# Fitting a nanobody to an anti-sigma factor antagonist

How does a protein grip a surface where greasy side chains lie among charges and amides? Covering hydrocarbon is favorable, but a polar group stripped of water needs a new partner. That is the problem posed by this largely helical site on an anti-sigma factor antagonist from Actinomycetota.

The target sequence: MPLTTTSTSTADSVVITLVGDLDAAGAPILADDVERALQRDVKRLVLDLNELNYLSSAGLRQLVYAQQKMNDDVQIVLVGANTRVAQTIRLVGFDQSVVMTDQLPE

The starting binder, a 118-residue nanobody: QVQLVESGGGLVQPGGSLRLSCAASGFILDFFGMIWVRQAPGKGPEWIAYINMDGEIYRDDSTKGRFTISRDNAKNTLYLQMTSLKPEDTALYYCARVLDPNFKREYRGPGTQVTVSS

Modelled complex:
Amino acid sequence: MPLTTTSTSTADSVVITLVGDLDAAGAPILADDVERALQRDVKRLVLDLNELNYLSSAGLRQLVYAQQKMNDDVQIVLVGANTRVAQTIRLVGFDQSVVMTDQLPE
Amino acid sequence: QVQLVESGGGLVQPGGSLRLSCAASGFILDFFGMIWVRQAPGKGPEWIAYINMDGEIYRDDSTKGRFTISRDNAKNTLYLQMTSLKPEDTALYYCARVLDPNFKREYRGPGTQVTVSS
């Protein structure tokens, strides 16, 4: 399923909701969304993964790229990864660079 | 858990060569930017070489091309090939996983000592 995204903003956060598959085709879509989000001087980037079905190696590289491009004071939060997606993130060791949770921040 | 363990340091004569290794565990090396840093006694840390996720290599001019970073993804290991070693290269050498574009270190190893002396 092709990736679709939507974005919402709060005072110090951007929430990007990912629906479908984050793969090689989806990676540039997410990259554009993250670049736009970081034009605002946010403290937190939230990726809502509740409707993300699949995460490929190329998609995961894009998540790591997003983290690497940020200032070290920007927190990345991954919300609602399914079991397979979460295991992939942990296998690569990316879970140690981000906050993973089941609940969207208020 | 992320671990980085350096090896290959030791005592070497001026003009000599060494290859440092950095064995990574708890993460897959080529998904991250990796850096070699050295620190001589009483001095601040000095970055030496960086390899990004795409395999692009950046070197600090201070070593004048004598040091080359590489990685072996099958062994999950980062390398620093050092040639034409000089006494001023004496330092603790460590590898690190990079946190942001300013090379702030997210995780680092304990380092391996390189001593260049007659």

Residues are numbered sequentially along each chain, without an antibody numbering scheme, and CDR1, CDR2 and CDR3 are the binder's recognition loops. All structures and outcomes here are computed, and only experiments could confirm them. Each trial makes one or more substitutions in the incumbent, the best binder so far.

## 1. p.Phe32Tyr

In CDR1, Phe32 rests against the target's Val64, Val92 and Phe94. How does p.Phe32Tyr bear on binding?

It greatly impairs predicted binding, and the starting design stays. No reliable pose emerges. Tyrosine adds only a hydroxyl, so this hydrophobic patch probably lacks either room or a partner for one.

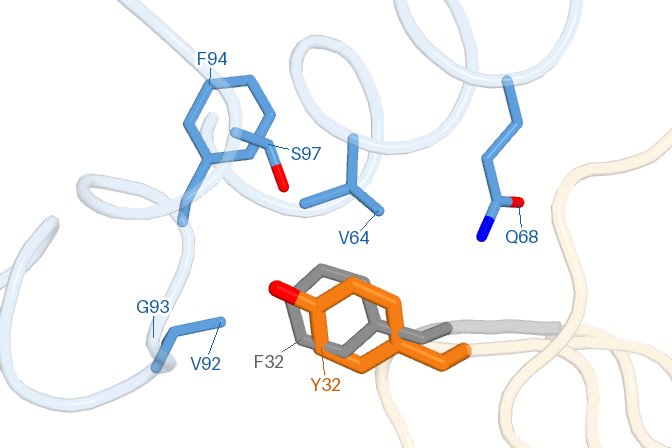
Substitution p.Phe32Tyr, old side chain gray and new orange, with target residues including Val64, Val92 and Phe94 in blue. Throughout, dashed lines are the polar contacts of just the one model drawn; a bond that most other predictions lack is treated as absent in the text.

## 2. p.Phe31Leu and p.Pro101Ser

Phe31 in CDR1 lies against target Leu60, Arg61 and Val92, while Pro101 in CDR3 meets target Lys69. With p.Phe31Leu and p.Pro101Ser, is binding increased, decreased or unchanged?

Sharply decreased, the prediction says, and both are dropped. The binder cannot be placed with confidence. Losing a broad aromatic face or loosening CDR3 could each be responsible.

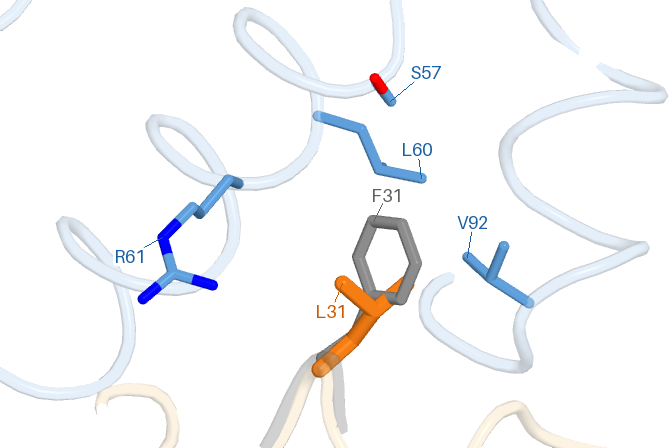
Substitution p.Phe31Leu beside target Ser57, Leu60, Arg61 and Val92.

## 3. p.Asp54Lys and p.Tyr107Leu

Asp54 in CDR2 has no steady contact, whereas Tyr107 in CDR3 leans on target Gln96 and hydrogen-bonds to its backbone. What do p.Asp54Lys and p.Tyr107Leu do to affinity?

They lower predicted affinity steeply, and the incumbent stands. The resulting pose is uncertain. Leucine cannot supply tyrosine's hydroxyl, although the charge reversal may also matter.

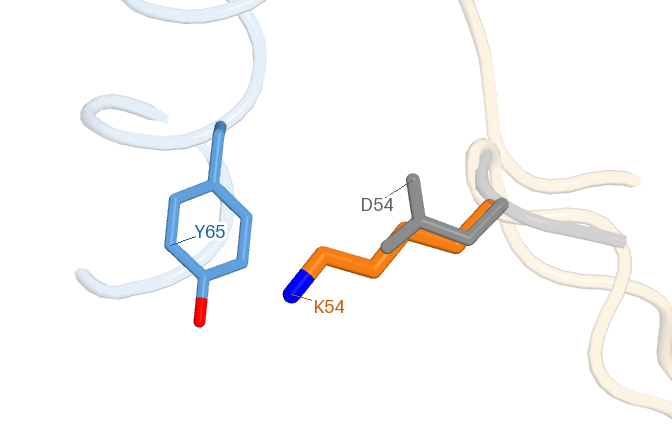
Substitution p.Asp54Lys with target Tyr65.

## 4. p.Met53Leu and p.Asp100Asn

Met53 in CDR2 contacts target Arg61, Val64 and Tyr65. Asp100 in CDR3 sits near another negative charge, target Asp72. Do p.Met53Leu and p.Asp100Asn compromise binding?

They don't; they strengthen predicted binding, and both enter the incumbent. Leu53 keeps the same neighbors, and Asn100 hydrogen-bonds to Asp72. Binder Phe31 and Pro101 gain packing with target Ser57 and Gln68, respectively. Binder Val98 loses its backbone hydrogen bond to Gln68, and binder Lys104 its salt bridge to Asp72. Relief of charge repulsion plausibly helps, but this trial cannot divide the credit.

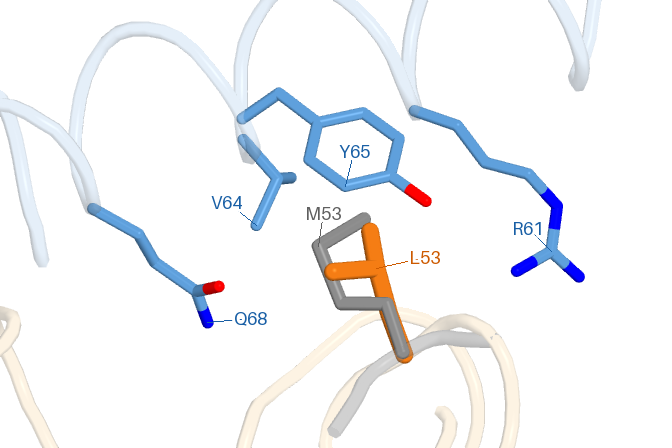
Substitution p.Met53Leu beside target Arg61, Val64, Tyr65 and Gln68.

## 5. p.Asn52Ser

Asn52 in CDR2 makes no lasting contact with the target. What is p.Asn52Ser likely to do to binding?

Likely nothing: predicted binding is about the same, and asparagine stays. Serine finds no steady partner either, which presumably explains the indifference.

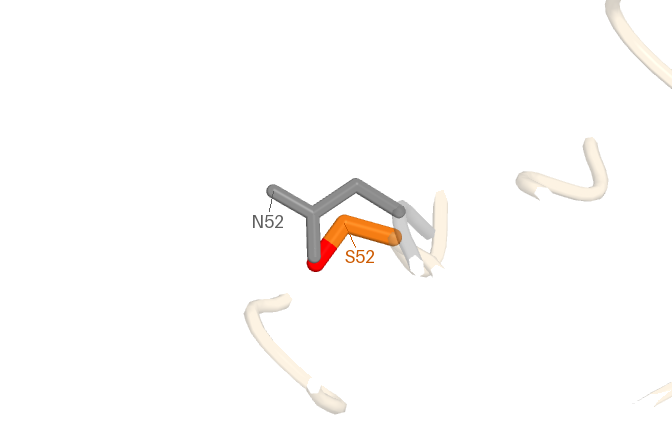
Substitution p.Asn52Ser, with no target residue close enough to draw.

## 6. p.Glu106Thr

Glu106 in CDR3 both touches and hydrogen-bonds to target Ser97. How does binding respond to p.Glu106Thr?

Modelled binding is impaired, so glutamate remains. Thr106 has no steady contact, and binder Leu99, Pro101 and Tyr107 lose their packing against target Gln67, Gln68 and Gln96, respectively. Threonine is probably too short to reach Ser97 and steady the loop.

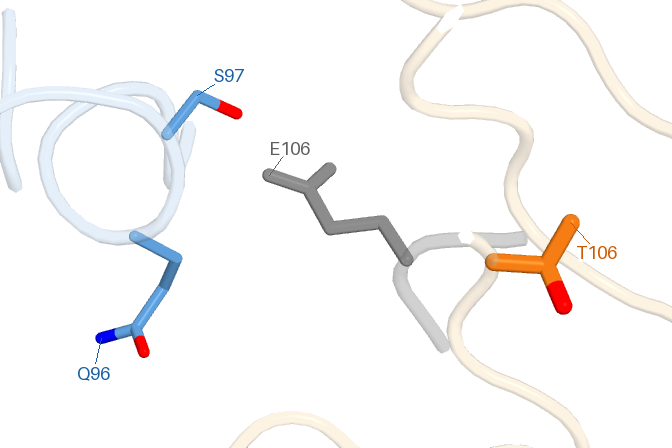
Substitution p.Glu106Thr with target Gln96 and Ser97.

## 7. p.Phe27Ser and p.Asn100Tyr

Phe27 in CDR1 only grazes target Val92 and Gly93, while binder Asn100 hydrogen-bonds to target Asp72. Do p.Phe27Ser and p.Asn100Tyr leave binding increased, decreased or unchanged?

Predicted binding is greatly decreased, and neither is kept. No dependable arrangement appears. Tyrosine may not fit beside Asp72, or serine may deprive CDR1 of internal support.

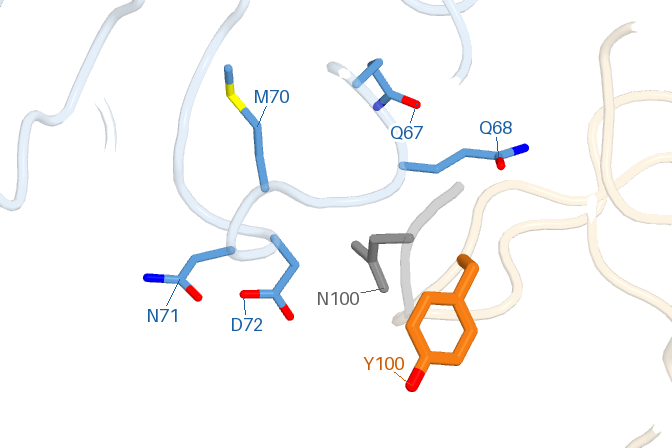
Substitution p.Asn100Tyr near target Gln68, Met70 and Asp72.

## 8. p.Leu99Val

Leu99 in CDR3 rests on target Gln67. What does p.Leu99Val do to affinity?

Nothing meaningful; computed affinity holds steady, and the incumbent keeps leucine. Valine still reaches Gln67, though binder Pro101 slips off target Gln68. A smaller hydrophobic side chain apparently suffices here.

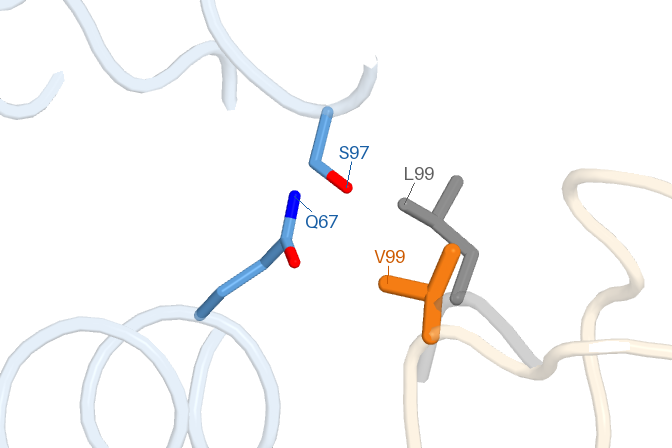
Substitution p.Leu99Val with target Gln67 and Ser97.

## 9. p.Phe31Glu and p.Asn100Thr

Binder Phe31 covers target Ser57, Leu60, Arg61 and Val92, and binder Asn100 hydrogen-bonds to target Asp72. Do p.Phe31Glu and p.Asn100Thr compromise binding?

Yes, predicted binding is severely compromised, and both are discarded. There is no trustworthy pose to inspect. Glutamate might pair with Arg61, but would probably bury charge against Leu60 and Val92. Threonine may also forfeit the bond to Asp72.

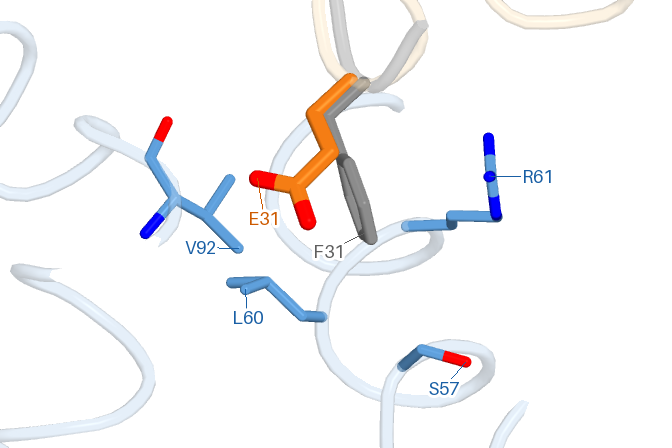
Substitution p.Phe31Glu, laid onto the earlier design's pose, with target Ser57, Leu60, Arg61 and Val92.

## 10. p.Phe32Val

Return to binder Phe32, nestled among target Val64, Val92 and Phe94. What is p.Phe32Val likely to do to binding?

It is predicted to diminish it greatly, so phenylalanine stays. The complex has no convincing pose. Since smaller valine and more polar tyrosine both fare badly, this patch seems to select for shape as well as greasiness.

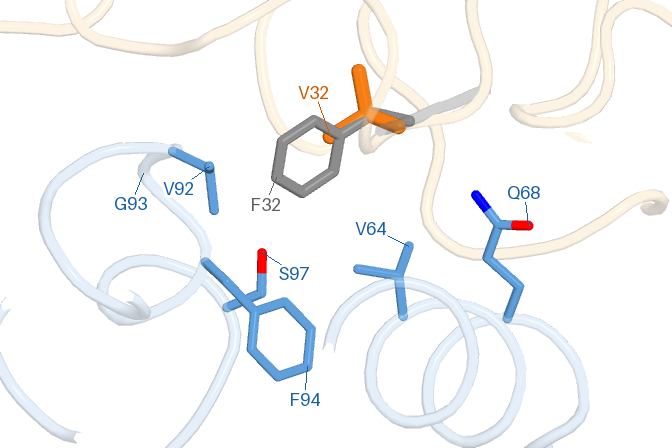
Substitution p.Phe32Val near target Val64, Val92 and Phe94.

## 11. p.Glu56Thr

Glu56 in CDR2 has no regular partner on the target. What becomes of binding with p.Glu56Thr?

Predicted binding improves greatly, and this variant becomes the incumbent. Thr56 makes no steady contact either, but binder Asn52 gains a hydrogen bond to target Gln68. Removing a charge or reshaping CDR2 may help, though the contacts do not fully explain so large a gain.

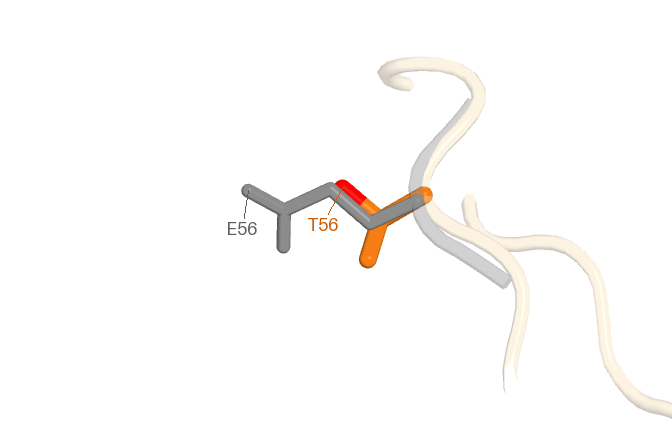
Substitution p.Glu56Thr, with no target residue near enough to show.

## 12. p.Leu53Phe and p.Tyr107Phe

Binder Leu53 sits against target Arg61, Val64 and Tyr65, and binder Tyr107 against target Gln96. What do p.Leu53Phe and p.Tyr107Phe do to affinity?

They lower modelled affinity sharply, and neither is retained. Phe107 still meets Gln96, while Phe53 keeps Tyr65 but trades Arg61 and Val64 for target Gln68. That shift suggests a poorly fitting ring, although the hydroxyl missing from position 107 could contribute.

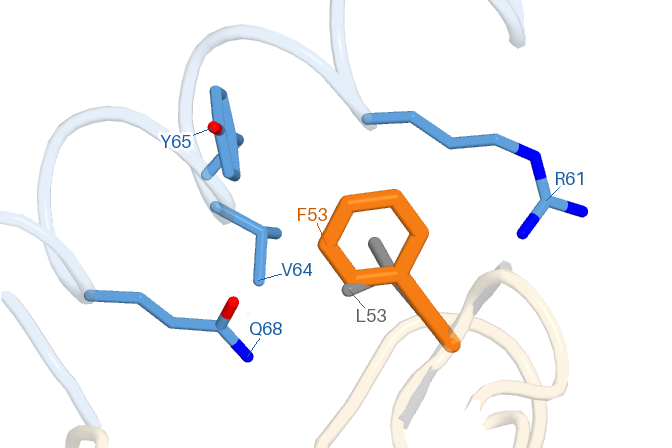
Substitution p.Leu53Phe with target Arg61, Val64, Tyr65 and Gln68.

## 13. p.Glu106Asn

Binder Glu106 still hydrogen-bonds to target Ser97. Would you class binding after p.Glu106Asn as increased, decreased or unchanged?

Decreased, by computation, so the incumbent holds. Asn106 has no steady contact, and binder Asn100 stops packing against target Gln68. Gains elsewhere do not compensate: binder Val2 touches target Gln96, binder Tyr107 hydrogen-bonds to that residue's backbone, and binder Tyr50 hydrogen-bonds to Gln68. As with threonine, the likely deficit is glutamate's reach or charge.

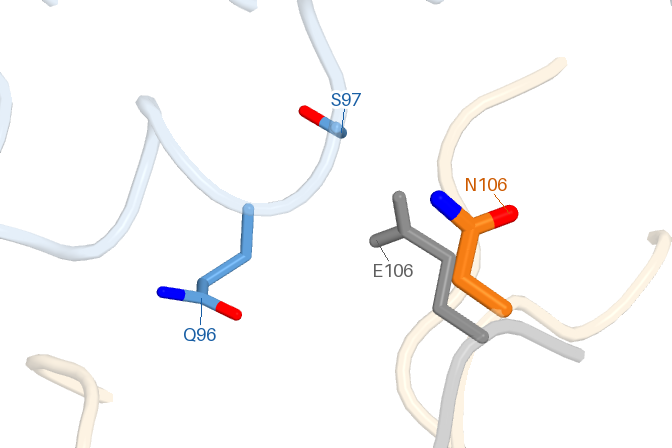
Substitution p.Glu106Asn with target Gln96 and Ser97.

## 14. p.Leu53Asp

Binder Leu53 touches the target's positively charged Arg61, along with Val64 and Tyr65. Does p.Leu53Asp compromise binding?

Yes, predicted binding suffers badly, and leucine stays. No pose can be assigned confidently. Any attraction to arginine is probably outweighed by lost packing and the cost of stripping water from a carboxylate.

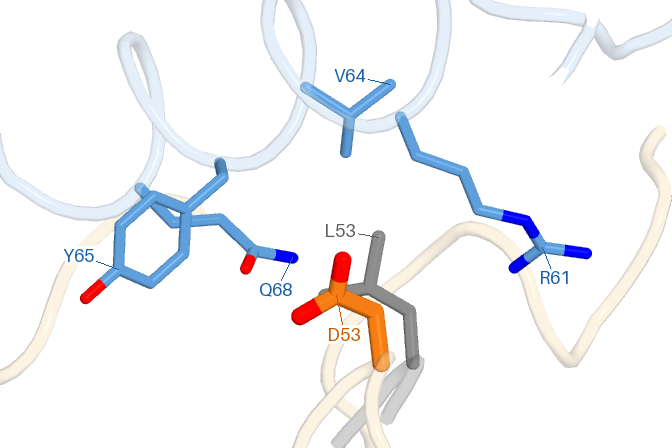
Substitution p.Leu53Asp beside target Arg61, Val64, Tyr65 and Gln68.

## 15. p.Leu53Met

Now methionine, the original residue, replaces binder Leu53 against target Arg61, Val64 and Tyr65. What is p.Leu53Met likely to do to binding?

It is expected to diminish it greatly, and the incumbent is unchanged. Met53 keeps Val64 and Tyr65 but exchanges Arg61 for target Gln68, while binder Val2 picks up target Gln96. This reversal isolates leucine's value in the present background. Its compact, branched shape probably fits better than a flexible chain.

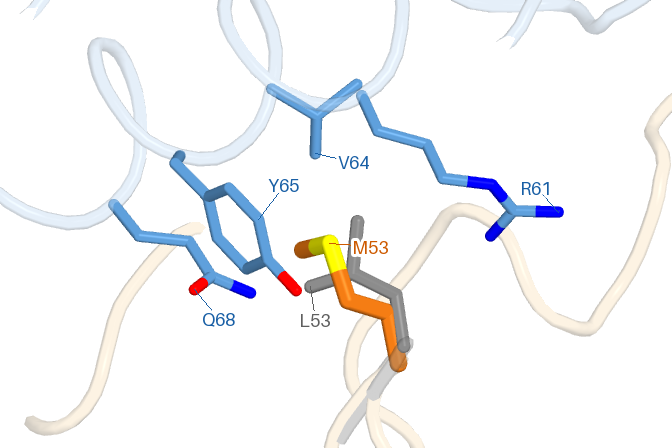
Substitution p.Leu53Met near target Arg61, Val64, Tyr65 and Gln68.

## 16. p.Pro101Leu

Pro101 in CDR3 just brushes target Gln68. How does p.Pro101Leu affect binding?

It improves predicted binding and joins the incumbent. Leu101 presses against Gln68, and their backbones form a hydrogen bond. Binder Ile28 and Leu99 gain packing with target Leu91 and Ser97, respectively, and binder Asn100 hydrogen-bonds to the backbone of target Met70. Meanwhile binder Phe31 loses target Ser57, and binder Phe32 loses target Val64. Unlike proline, leucine has a backbone NH and freer rotation, which may let the loop settle closer.

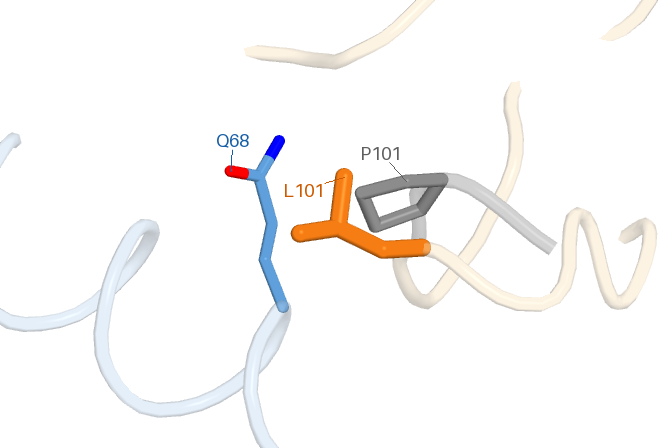
Substitution p.Pro101Leu beside target Gln68.

## 17. p.Phe31Asn

Binder Phe31 now lies on target Leu60, Arg61 and Val92. Is binding increased, decreased or unchanged by p.Phe31Asn?

Computed binding is heavily decreased, so the ring is kept. The variant has no reliable placement. Here position 31 changes alone, and the result suggests that a small amide cannot replace a broad nonpolar face.

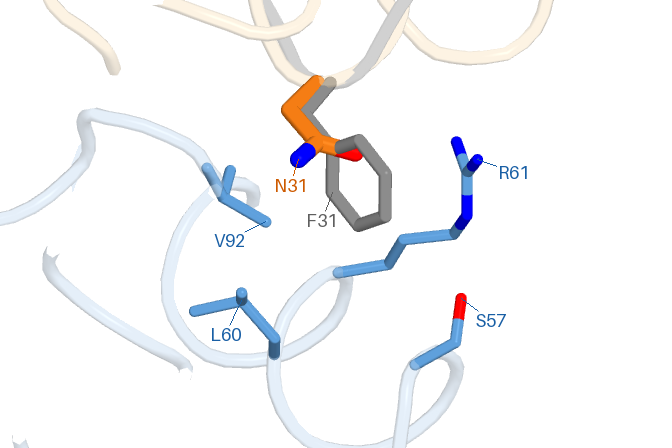
Substitution p.Phe31Asn, laid onto the earlier design's pose, with target Ser57, Leu60, Arg61 and Val92.

## 18. p.Phe27Tyr and p.Leu53Phe

Binder Phe27 skims target Val92 and Gly93, while binder Leu53 contacts target Arg61, Val64 and Tyr65. What do p.Phe27Tyr and p.Leu53Phe do to affinity?

They lower predicted affinity, and the incumbent stands. Tyr27 remains peripheral, and Phe53 keeps leucine's partners while adding target Gln68. Binder Phe31 and Phe32 regain target Ser57 and Val64, respectively, but binder Ile28 loses target Leu91. These contacts do not readily explain the decline, and neither substitution can be singled out.

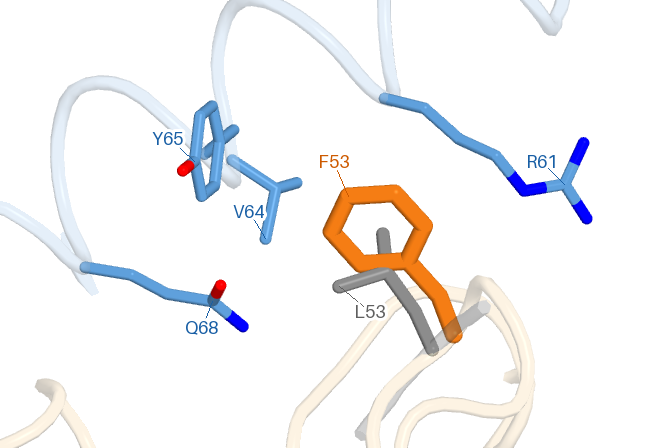
Substitution p.Leu53Phe beside target Arg61, Val64, Tyr65 and Gln68.

## What does this target want?

The best design carries p.Met53Leu, p.Glu56Thr, p.Asp100Asn and p.Pro101Leu. It is predicted to bind far better than the starting design, with a confidently modelled interface.

Its sequence: QVQLVESGGGLVQPGGSLRLSCAASGFILDFFGMIWVRQAPGKGPEWIAYINLDGTIYRDDSTKGRFTISRDNAKNTLYLQMTSLKPEDTALYYCARVLNLNFKREYRGPGTQVTVSS

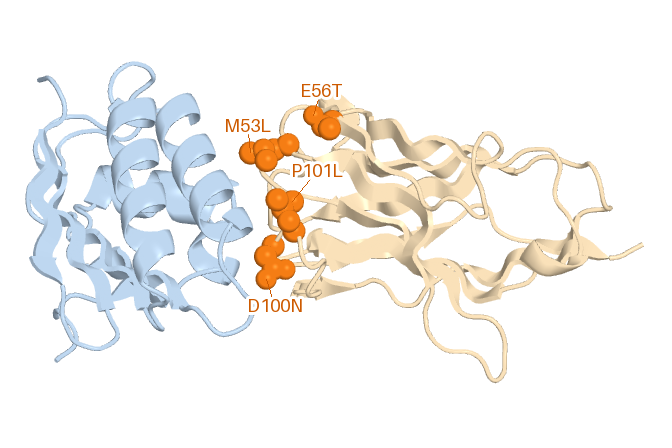
The whole final complex, target pale blue and binder pale orange, with side chains that differ from the start as orange spheres.

The predictions favor a closely fitted hydrophobic center. On the binder, that means phenylalanine at 31 against target Leu60, Arg61 and Val92, phenylalanine at 32 against target Val92, Gly93 and Phe94, and leucine at 53 against target Arg61, Val64 and Tyr65. Alongside, binder Ile28 pairs backbones with Val92, and binder Asp30 forms a salt bridge with Arg61.

Around that center they favor hydrogen bonds. Target Gln68 is met by binder Tyr50, Asn52 and the backbone of Leu101. Target Asp72 takes the neutral amides of binder Asn100 and Asn102, and target Ser97 takes the long, charged side chains of binder Arg97 and Glu106. Binder position 99 accepts leucine or valine, and threonine is preferred to glutamate at 56 despite making no steady contact.

The predictions argue against replacing the binder's phenylalanine at 31 or 32, putting aspartate or methionine at 53, or shortening Glu106. More tentatively, since the evidence comes from paired substitutions, they also disfavor a ring at 53 and a negative charge facing target Asp72.